# Reading an interface one side chain at a time: a minibinder on a guanylyltransferase

The target is the probable molybdenum cofactor guanylyltransferase from Bacillaceae.

Target sequence: MSKKMTGIILAGGLSKRFGSPKAFAMHNGIPFYQYSIQALAPFCDKIIIVTRPELENRFHVDKQFVHIIHDTEQYIGQGPLAGIHAAMGKTNGEWYIVLPIDVPFVKSWVFEELKKSITQNKEAIVPLVNGKAQPLIAIYNYSIKGKIEKQLENEKRSLHNLLEKIKVEYIVFQDWEPFQNINKVEDLK

Starting binder sequence: VLRIHLDPDDDDDEKARKFVAFLAAYSSNGGDKDAREFYRKMLSMPREDALKAAKEYLRRMRR

Predicted complex (target, then binder):
């Protein structure tokens, strides 16, 4: 009995160190956005990539499974919360897996572990890694959409403020290495 | 798997009790050095001071 979720890949950031946006940076001949899709695919009946309009045509995906969107006009440029909100507004899912593209080493086993904690009395399941919450690599209930709207209207863009206002299950992970952000080419070696 | 559930509707005493129990388990089960030192220091504080310190530690953990 599988609980299918909606995936959200946050791909709106710029990185000039790769000579191109991070979503299309390569590791072992595979672009980062494909690693992100691979990590989410076992749990999702659809995946939403949130990106900038000028990048939309560079994604080569199965369009029956992966859909490309960008921020709503109201919240353009307001960071990861805006991206999550846009994806929730374009879908009718109950549970959402969120993953940014700059963590290509986060694999499906991370979400297999988080999924075990899904219950109706929780709004988020968030890893704790090296004593820090990882709210961009996490599972969220649709019920948080209204709380995101309130924060965006008040110009409070940080996920840590959201976490204080919702029911969160924090799960400790001992392995920090999969959670490493890749910000430059040297991080891949 | 070590975990903690935090509910914004819990009062401050319930949040603090949950977090103190979490820190005890985290410190004993391979938690980082900062967590172990904080737990030991917290045990030497008066209860009200320990609760305030635990709340501040939790805020930093979420940032």
């Amino acid at each position: 009995m599988s609980k299918k979720m909606t995936g959200i890949i946050l791909a709106g950031g710029l990185s000039k160190r790769f000579g191109s946006p991070k979503a299309f940076a390569m590791h072992n001949g595979i672009p980062f956005y494909q690693y992100s899709i691979q990590a989410l695919a076992p749990f999702c009946d659809k995946i939403i990539i949130v990106t900038r309009p000028e990048l939309e045509n560079r994604f080569h995906v199965d369009k029956q499974f992966v859909h490309i969107i960008h921020d709503t006009e109201q919240y353009i440029g307001q960071g990861p919360l805006a991206g999550i909100h846009a994806a929730m507004g374009k879908t009718n899912g109950e549970w959402y897996i969120v993953l940014p593209i700059d963590v290509p080493f986060v694999k499906s086993w991370v979400f297999e572990e988080l999924k075990k904690s899904i219950t109706q009395n929780k709004e988020a399941i968030v890893p704790l890694v090296n004593g820090k919450a990882q709210p961009l690599i996490a599972i969220y209930n649709y019920s948080i959409k209204g709380k995101i709207e309130k924060q965006l209207e008040n110009e409070k863009r940080s996920l840590h403020n959201l976490l204080e206002k919702i029911k969160v299950e924090y799960i400790v992970f001992q392995d920090w290495e999969p959670f490493q952000n890749i910000n430059k080419v040297e991080d891949l070696k | 798997v070590l975990r903690i559930h935090l509910d914004p509707d819990d009062d401050d005493d319930e949040k603090a009790r949950k977090f103190v129990a979490f820190l005890a388990a985290y410190s004993s089960n391979g938690g980082d050095k900062d967590a172990r030192e904080f737990y030991r220091k917290m045990l030497s504080m008066p209860r009200e001071d320990a609760l305030k310190a635990a709340k501040e530690y939790l805020r930093r953990m979420r940032r």

Everything that follows, the structures as well as the changes in binding, is computed and has not been measured in a lab.

## The last helix

Round 1 is R59→Q. R59 sits in the binder's third helix, where it makes only slight contact with the target's E164. There is reason to expect that R59→Q makes binding to the target neither stronger nor weaker, so the starting design stays the current lead. Q59 keeps the same slight contact. Elsewhere, the binder's Y26 picks up the target's V172, while R63 lets go of H160. The replacement removes a positive charge near a negative one, but the contact is probably too light for that to matter much.

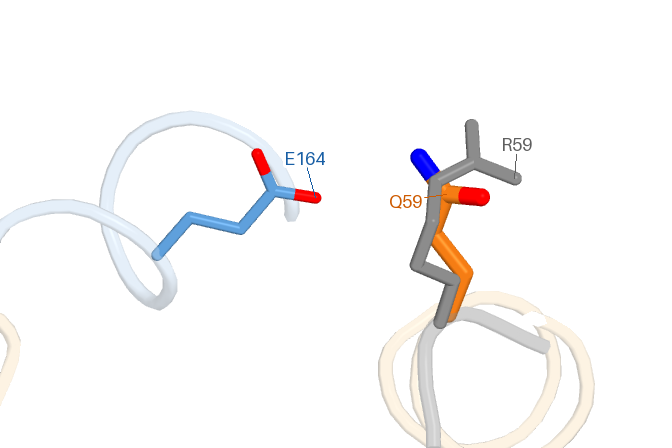
R59→Q beside the target's E164, with the old side chain in gray, the new one in orange and the target's residue in blue. In every panel, a dashed line is a polar contact in that particular model; the text goes by what most predictions agree on, which may be fewer bonds.

## The first strand and the loop after it

Round 2 is P8→F. P8 lies in the loop just after the binder's first strand, resting against K165, I166 and K167 of the target. On these predictions, I'd call P8→F a heavy loser for binding the target, and the current lead stands. The model no longer settles on a placement for the binder, so there are no new contacts to read. One possible reason is size: phenylalanine is much bulkier than the compact proline it replaces.

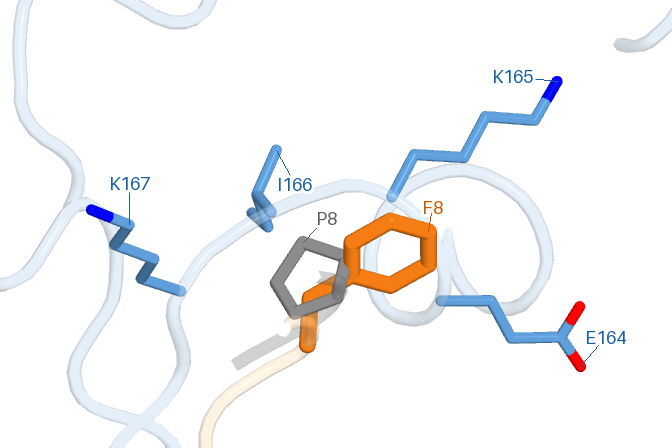
P8→F near the target's E164, K165, I166 and K167.

Round 3 is I4→T. I4 is in the middle of the first strand. Its backbone hydrogen-bonds with the backbone of the target's Y170, and its side chain rests against the same residue. Upon I4→T, the complex with the target is predicted to form far less readily, and the replacement is dropped. Again the model finds no dependable placement. Threonine is smaller and more polar than isoleucine, so it probably makes a poorer partner for the tyrosine.

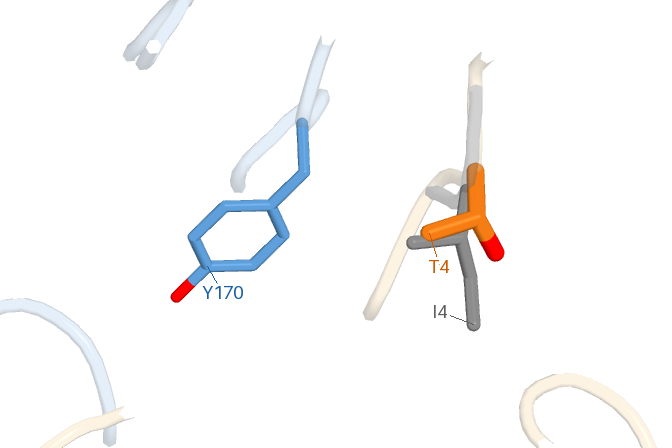
I4→T facing the target's Y170.

Round 4 is L6→D, further along the same strand. L6 pairs backbone to backbone with the target's V168 and touches Y170 with its side chain. There is reason to expect that L6→D makes binding to the target weaker, so the current lead is unchanged. Here the pose survives, and D6 keeps both of L6's contacts. Nearby, the binder's V1 gains I171, and H5 trades K167 for K122. Since the listed contacts hardly suffer, the likelier cost is a charged side chain where a greasy one used to meet Y170.

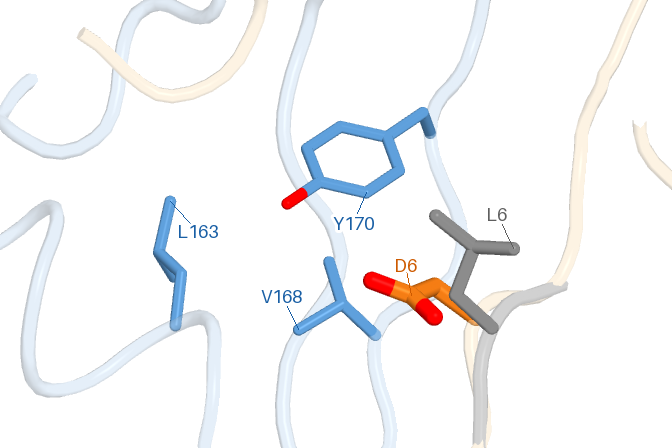
L6→D near the target's L163, V168 and Y170.

Round 5 returns to the middle of the strand with I4→D. The residue being replaced is the same I4, paired with Y170 through its backbone and touching it with its side chain. I'd call I4→D another heavy loser for binding the target, as far as the model can tell, and it is not carried forward. No trustworthy pose emerges. Like threonine, aspartate gives up isoleucine's greasy surface, and it adds a charge as well, which probably suits the spot no better.

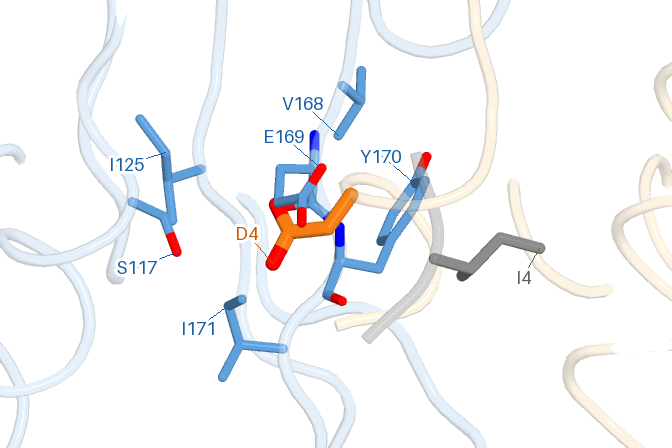
I4→D laid onto the earlier design's pose, with the target's S117, I125, V168, E169, Y170 and I171.

## The C-terminal tail

Round 6 is M61→W. M61 sits in the loop that follows the last helix. It touches the target's L128 and G131, and its backbone hydrogen-bonds with that of A133. Upon M61→W, the complex with the target is predicted to form more readily, and this design becomes the current lead. W61 stays on L128 and adds Y170, though the contact with G131 and the backbone bond to A133 are gone. The binder's Y26 now touches V172, and D32 touches N130 and G131. A likely reason is that the large aromatic side chain covers more of the target's greasy surface than methionine does.

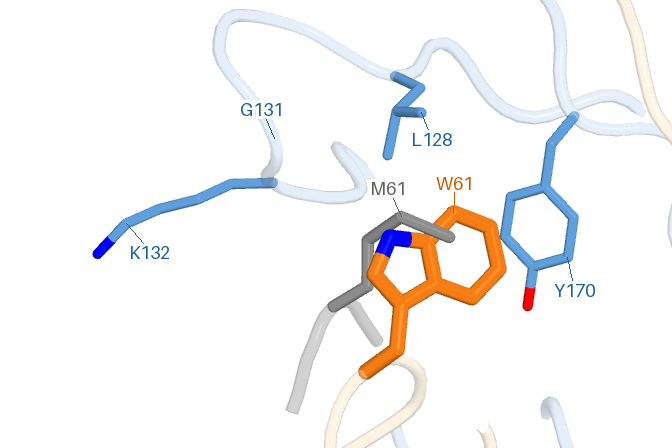
M61→W near the target's L128, G131, K132 and Y170.

Round 7 moves one residue along, to R62→I. In the current lead, R62 rests against the target's E164. There is reason to expect that R62→I makes binding to the target weaker, so arginine stays. I62 touches Y170 instead, and its backbone hydrogen-bonds to H160, as does the backbone of R63. W61 gains G131. Against that, F22 loses L128, Y26 loses its hydrogen bond to the backbone of G131, and D32 loses N130. The losses may outweigh the gains, but the contacts alone don't settle it.

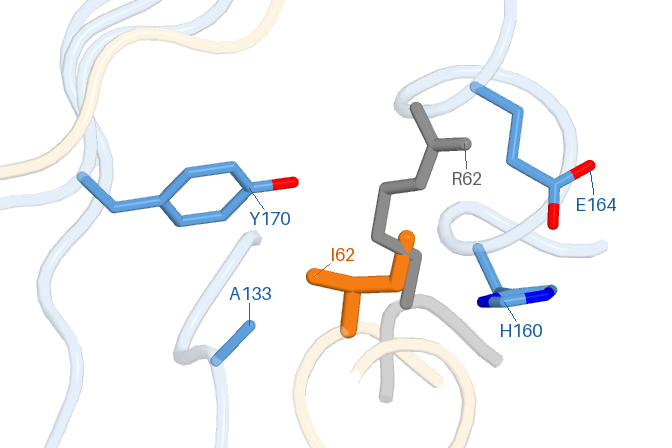
R62→I near the target's A133, H160, E164 and Y170.

## The first helix and the strand's far end

Round 8 is Y26→R. Y26 is in the binder's first helix, where its side chain hydrogen-bonds to the backbone of the target's G131 and rests against V172. I'd call Y26→R a heavy loser for binding the target, by the model's reckoning, and the current lead holds. The binder no longer has a reliable placement. Arginine replaces an aromatic ring with a charged, flexible chain, which is probably a poor match for greasy V172.

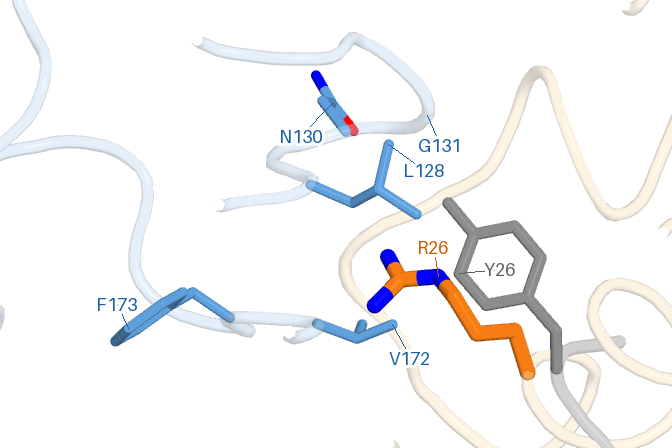
Y26→R near the target's L128, N130, G131, V172 and F173.

Round 9 is D7→K. D7 follows the first strand and lies against the target's K167. Upon D7→K, the complex with the target is predicted to form far less readily, and the replacement is discarded. The model offers no steady pose. The likely reason is charge: a negative side chain beside a lysine becomes a second positive one, and like charges repel.

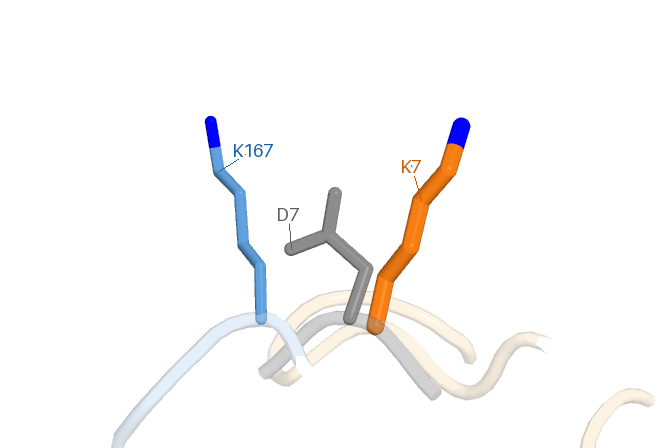
D7→K beside the target's K167.

## Strand and tail together

Round 10 makes four replacements at once: L2→V + H5→F + L43→R + R62→I. L2 pairs backbone to backbone with the target's V172 and touches its side chain. H5 rests against K167 and hydrogen-bonds to E169 and to the backbone of V168. L43, in the second helix, has no steady contact with the target, and R62 touches E164. There is reason to expect that the set makes binding to the target stronger, and all four are carried into the new current lead.

V2 keeps both of L2's contacts. F5 gives up the hydrogen bonds but spreads over K122, K167, V168 and E169. R43 still touches nothing steadily, and I62 stays on E164, while R63 loses a salt bridge with that same residue. The broad contact of F5 may help, but no replacement can be credited alone. R62→I is predicted to hurt by itself, so its effect here seems to depend on its company.

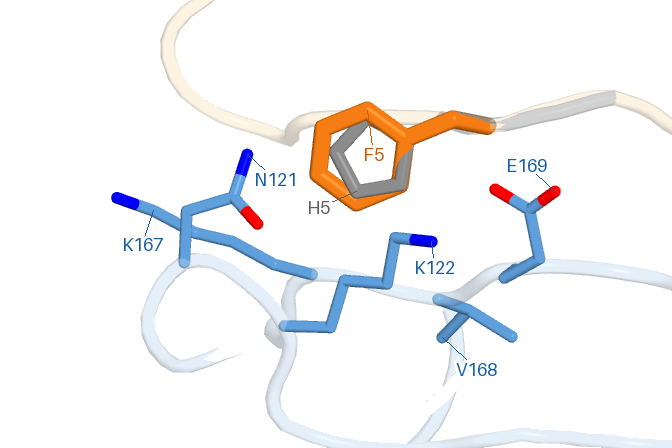
H5→F, one of the four replacements, near the target's N121, K122, K167, V168 and E169.

Round 11 is also a set: V2→R + I4→K + F5→E + Y26→W. V2 and I4 pair with the backbones of V172 and Y170 and touch those residues too. F5 covers K122, K167, V168 and E169, and Y26 holds the backbone of G131 and rests on V172. I'd call the set a heavy loser for binding the target, in prediction, and none of it is kept. No convincing pose remains. Three greasy strand residues become charged together, which is the likely trouble, but the share due to W26 can't be separated out.

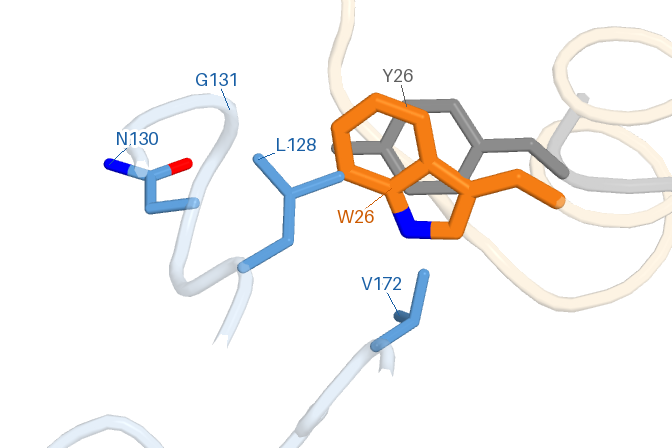
Y26→W, one of the four replacements, laid onto the earlier design's pose near the target's L128, N130, G131 and V172.

## The tail and the first residues

Round 12 is I62→N. I62 in the current lead rests against the target's E164. Upon I62→N, the complex with the target is predicted to form about as readily, so the current lead keeps its isoleucine. N62 turns to H160, touching it and hydrogen-bonding to it. W61 regains the backbone pairing with A133, but Y26 loses its hydrogen bond to the backbone of G131. These gains and losses may simply offset each other.

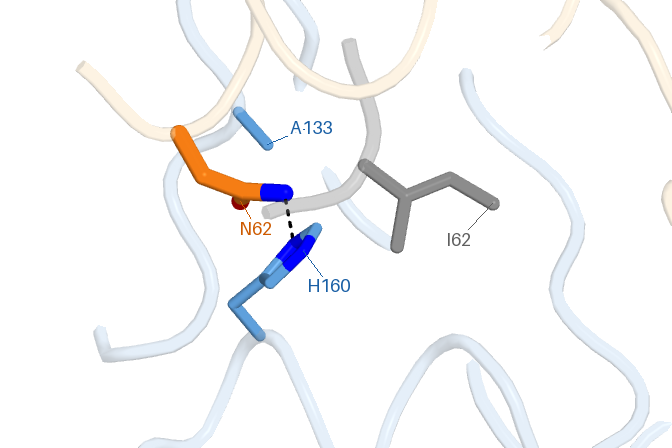
I62→N near the target's A133 and H160, with the old binder laid onto the new pose.

Round 13 is V2→E, at the start of the binder. V2 pairs with the backbone of the target's V172 and lies against its side chain. There is reason to expect that V2→E makes binding to the target far weaker, and valine stays. E2 keeps both contacts, and W61 even gains G131. However, Y26 loses its hydrogen bond to the backbone of G131, and N29 loses the one its own backbone makes to Q174. A negative charge set against a greasy valine is the probable problem.

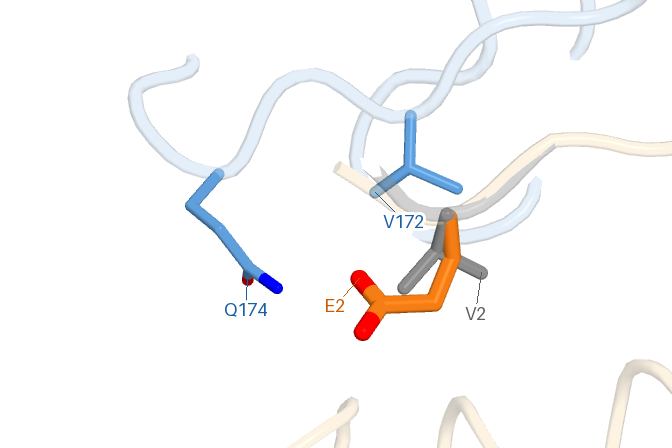
V2→E near the target's V172 and Q174.

Round 14 is I62→L, again replacing the isoleucine that touches E164. I'd call I62→L a winner for binding the target, as predicted, and it becomes the current lead. L62 leaves E164 for K132 and Y170, and R63 now forms a salt bridge with E164. Leucine is about as greasy and as large as isoleucine but branches differently, so the benefit probably lies in how its shape fits here.

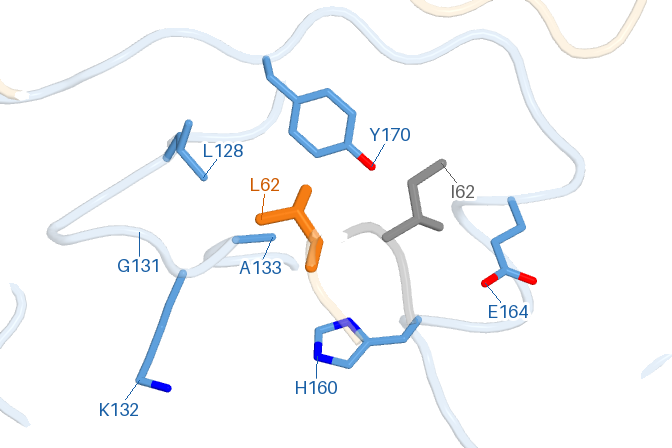
I62→L near the target's L128, G131, K132, A133, H160, E164 and Y170.

## The loop after the first helix, and the tail again

Round 15 is G30→H. G30 is in the loop after the first helix and makes only slight contact with the target's Q174. Upon G30→H, the complex with the target is predicted to form far less readily, so glycine stays. H30 itself gains contact with V172 and Q174, W61 gains G131, and the backbone of R63 hydrogen-bonds to H160. In exchange, Y26 loses L128, D32 loses G131, and N29 loses its backbone bond to Q174. A bulky side chain where there was none probably disturbs its neighbors more than its own contacts repay.

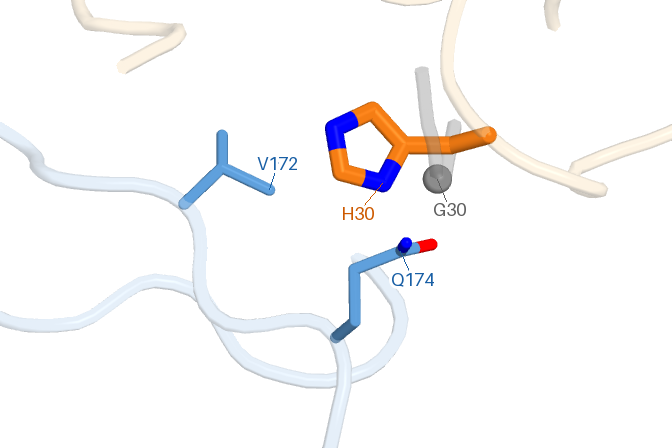
G30→H near the target's V172 and Q174.

Round 16 is W61→M, which restores the starting residue. W61 touches the target's L128 and Y170. There is reason to expect that W61→M makes binding to the target far weaker, and the tryptophan is kept. M61 reaches only G131. Y26 also loses L128, D32 loses G131, and R63 loses its salt bridge with E164. This mirrors round 6: the smaller side chain, with no aromatic ring, probably covers too little of the greasy surface.

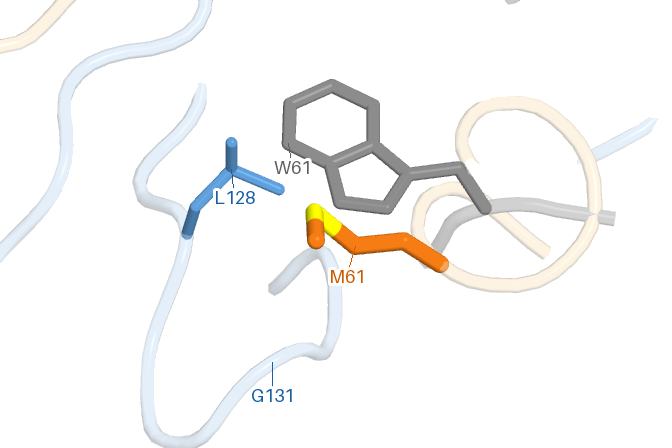
W61→M near the target's L128 and G131, with the old binder laid onto the new pose.

Round 17 combines F5→Y + P8→E + D32→S + R63→S. F5 lies across K122, K167, V168 and E169, P8 rests on K165, I166 and K167, D32 touches G131, and R63 forms a salt bridge with E164. I'd call the set a heavy loser for binding the target, on the model's evidence, and the current lead is unchanged. The binder again lacks a dependable pose. Losing R63's positive charge opposite E164 may contribute, but nothing here isolates one replacement from the others.

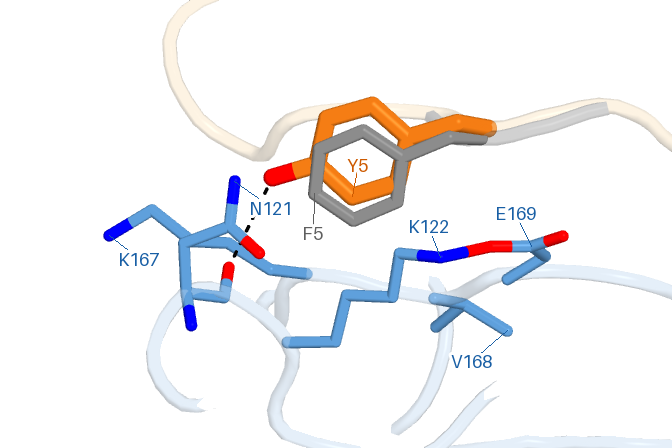
F5→Y, one of the four replacements, near the target's N121, K122, K167, V168 and E169.

## The finished interface

The best design overall is the one from round 14. It differs from the start by L2→V, H5→F, L43→R, M61→W and R62→L, and its predicted binding is far better than the starting design's.

Final binder sequence: VVRIFLDPDDDDDEKARKFVAFLAAYSSNGGDKDAREFYRKMRSMPREDALKAAKEYLRRWLR

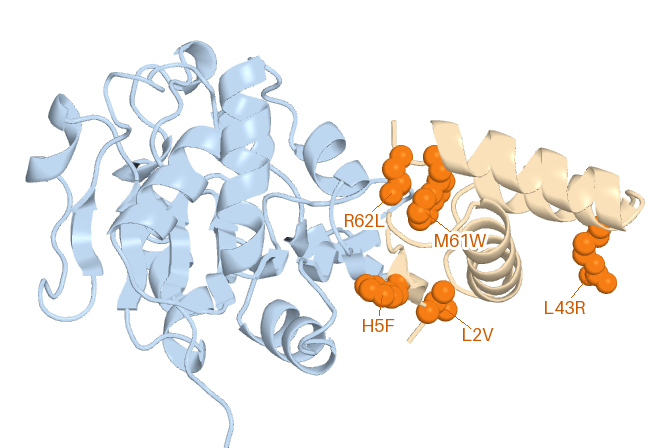
The whole final complex, with the target in pale blue, the binder in pale orange and the side chains that differ from the start as orange spheres.

## What this target wants from a binder

The predictions favor a binder strand that pairs with the target's V168 to V172 and keeps greasy side chains on it. Position 2 does well with valine against V172, and glutamate there is costly. Position 4 wants isoleucine against Y170, since threonine and aspartate each fail alone. Position 6 prefers leucine to aspartate. Phenylalanine at position 5 belongs to a successful set, but its own share is unproven.

Just past the strand, charge and size matter. D7 suits K167, and a lysine there does not. P8 should not become phenylalanine, and glutamate there has been tried only within a failing set.

On the first helix, Y26 serves L128 and V172, and arginine is a poor substitute. G30 is best left without a side chain as large as histidine's.

In the tail, position 61 has the clearest support: tryptophan over L128 and Y170 is favored in both directions of the swap. Position 62 favors leucine, with isoleucine and asparagine about level behind it. R63 offers a positive charge to E164, though its value is never tested alone. R59 seems free to change, at least to glutamine.

The main things to avoid, then, are charges on the strand's greasy contacts, a positive charge beside K167, and added bulk at P8 or G30.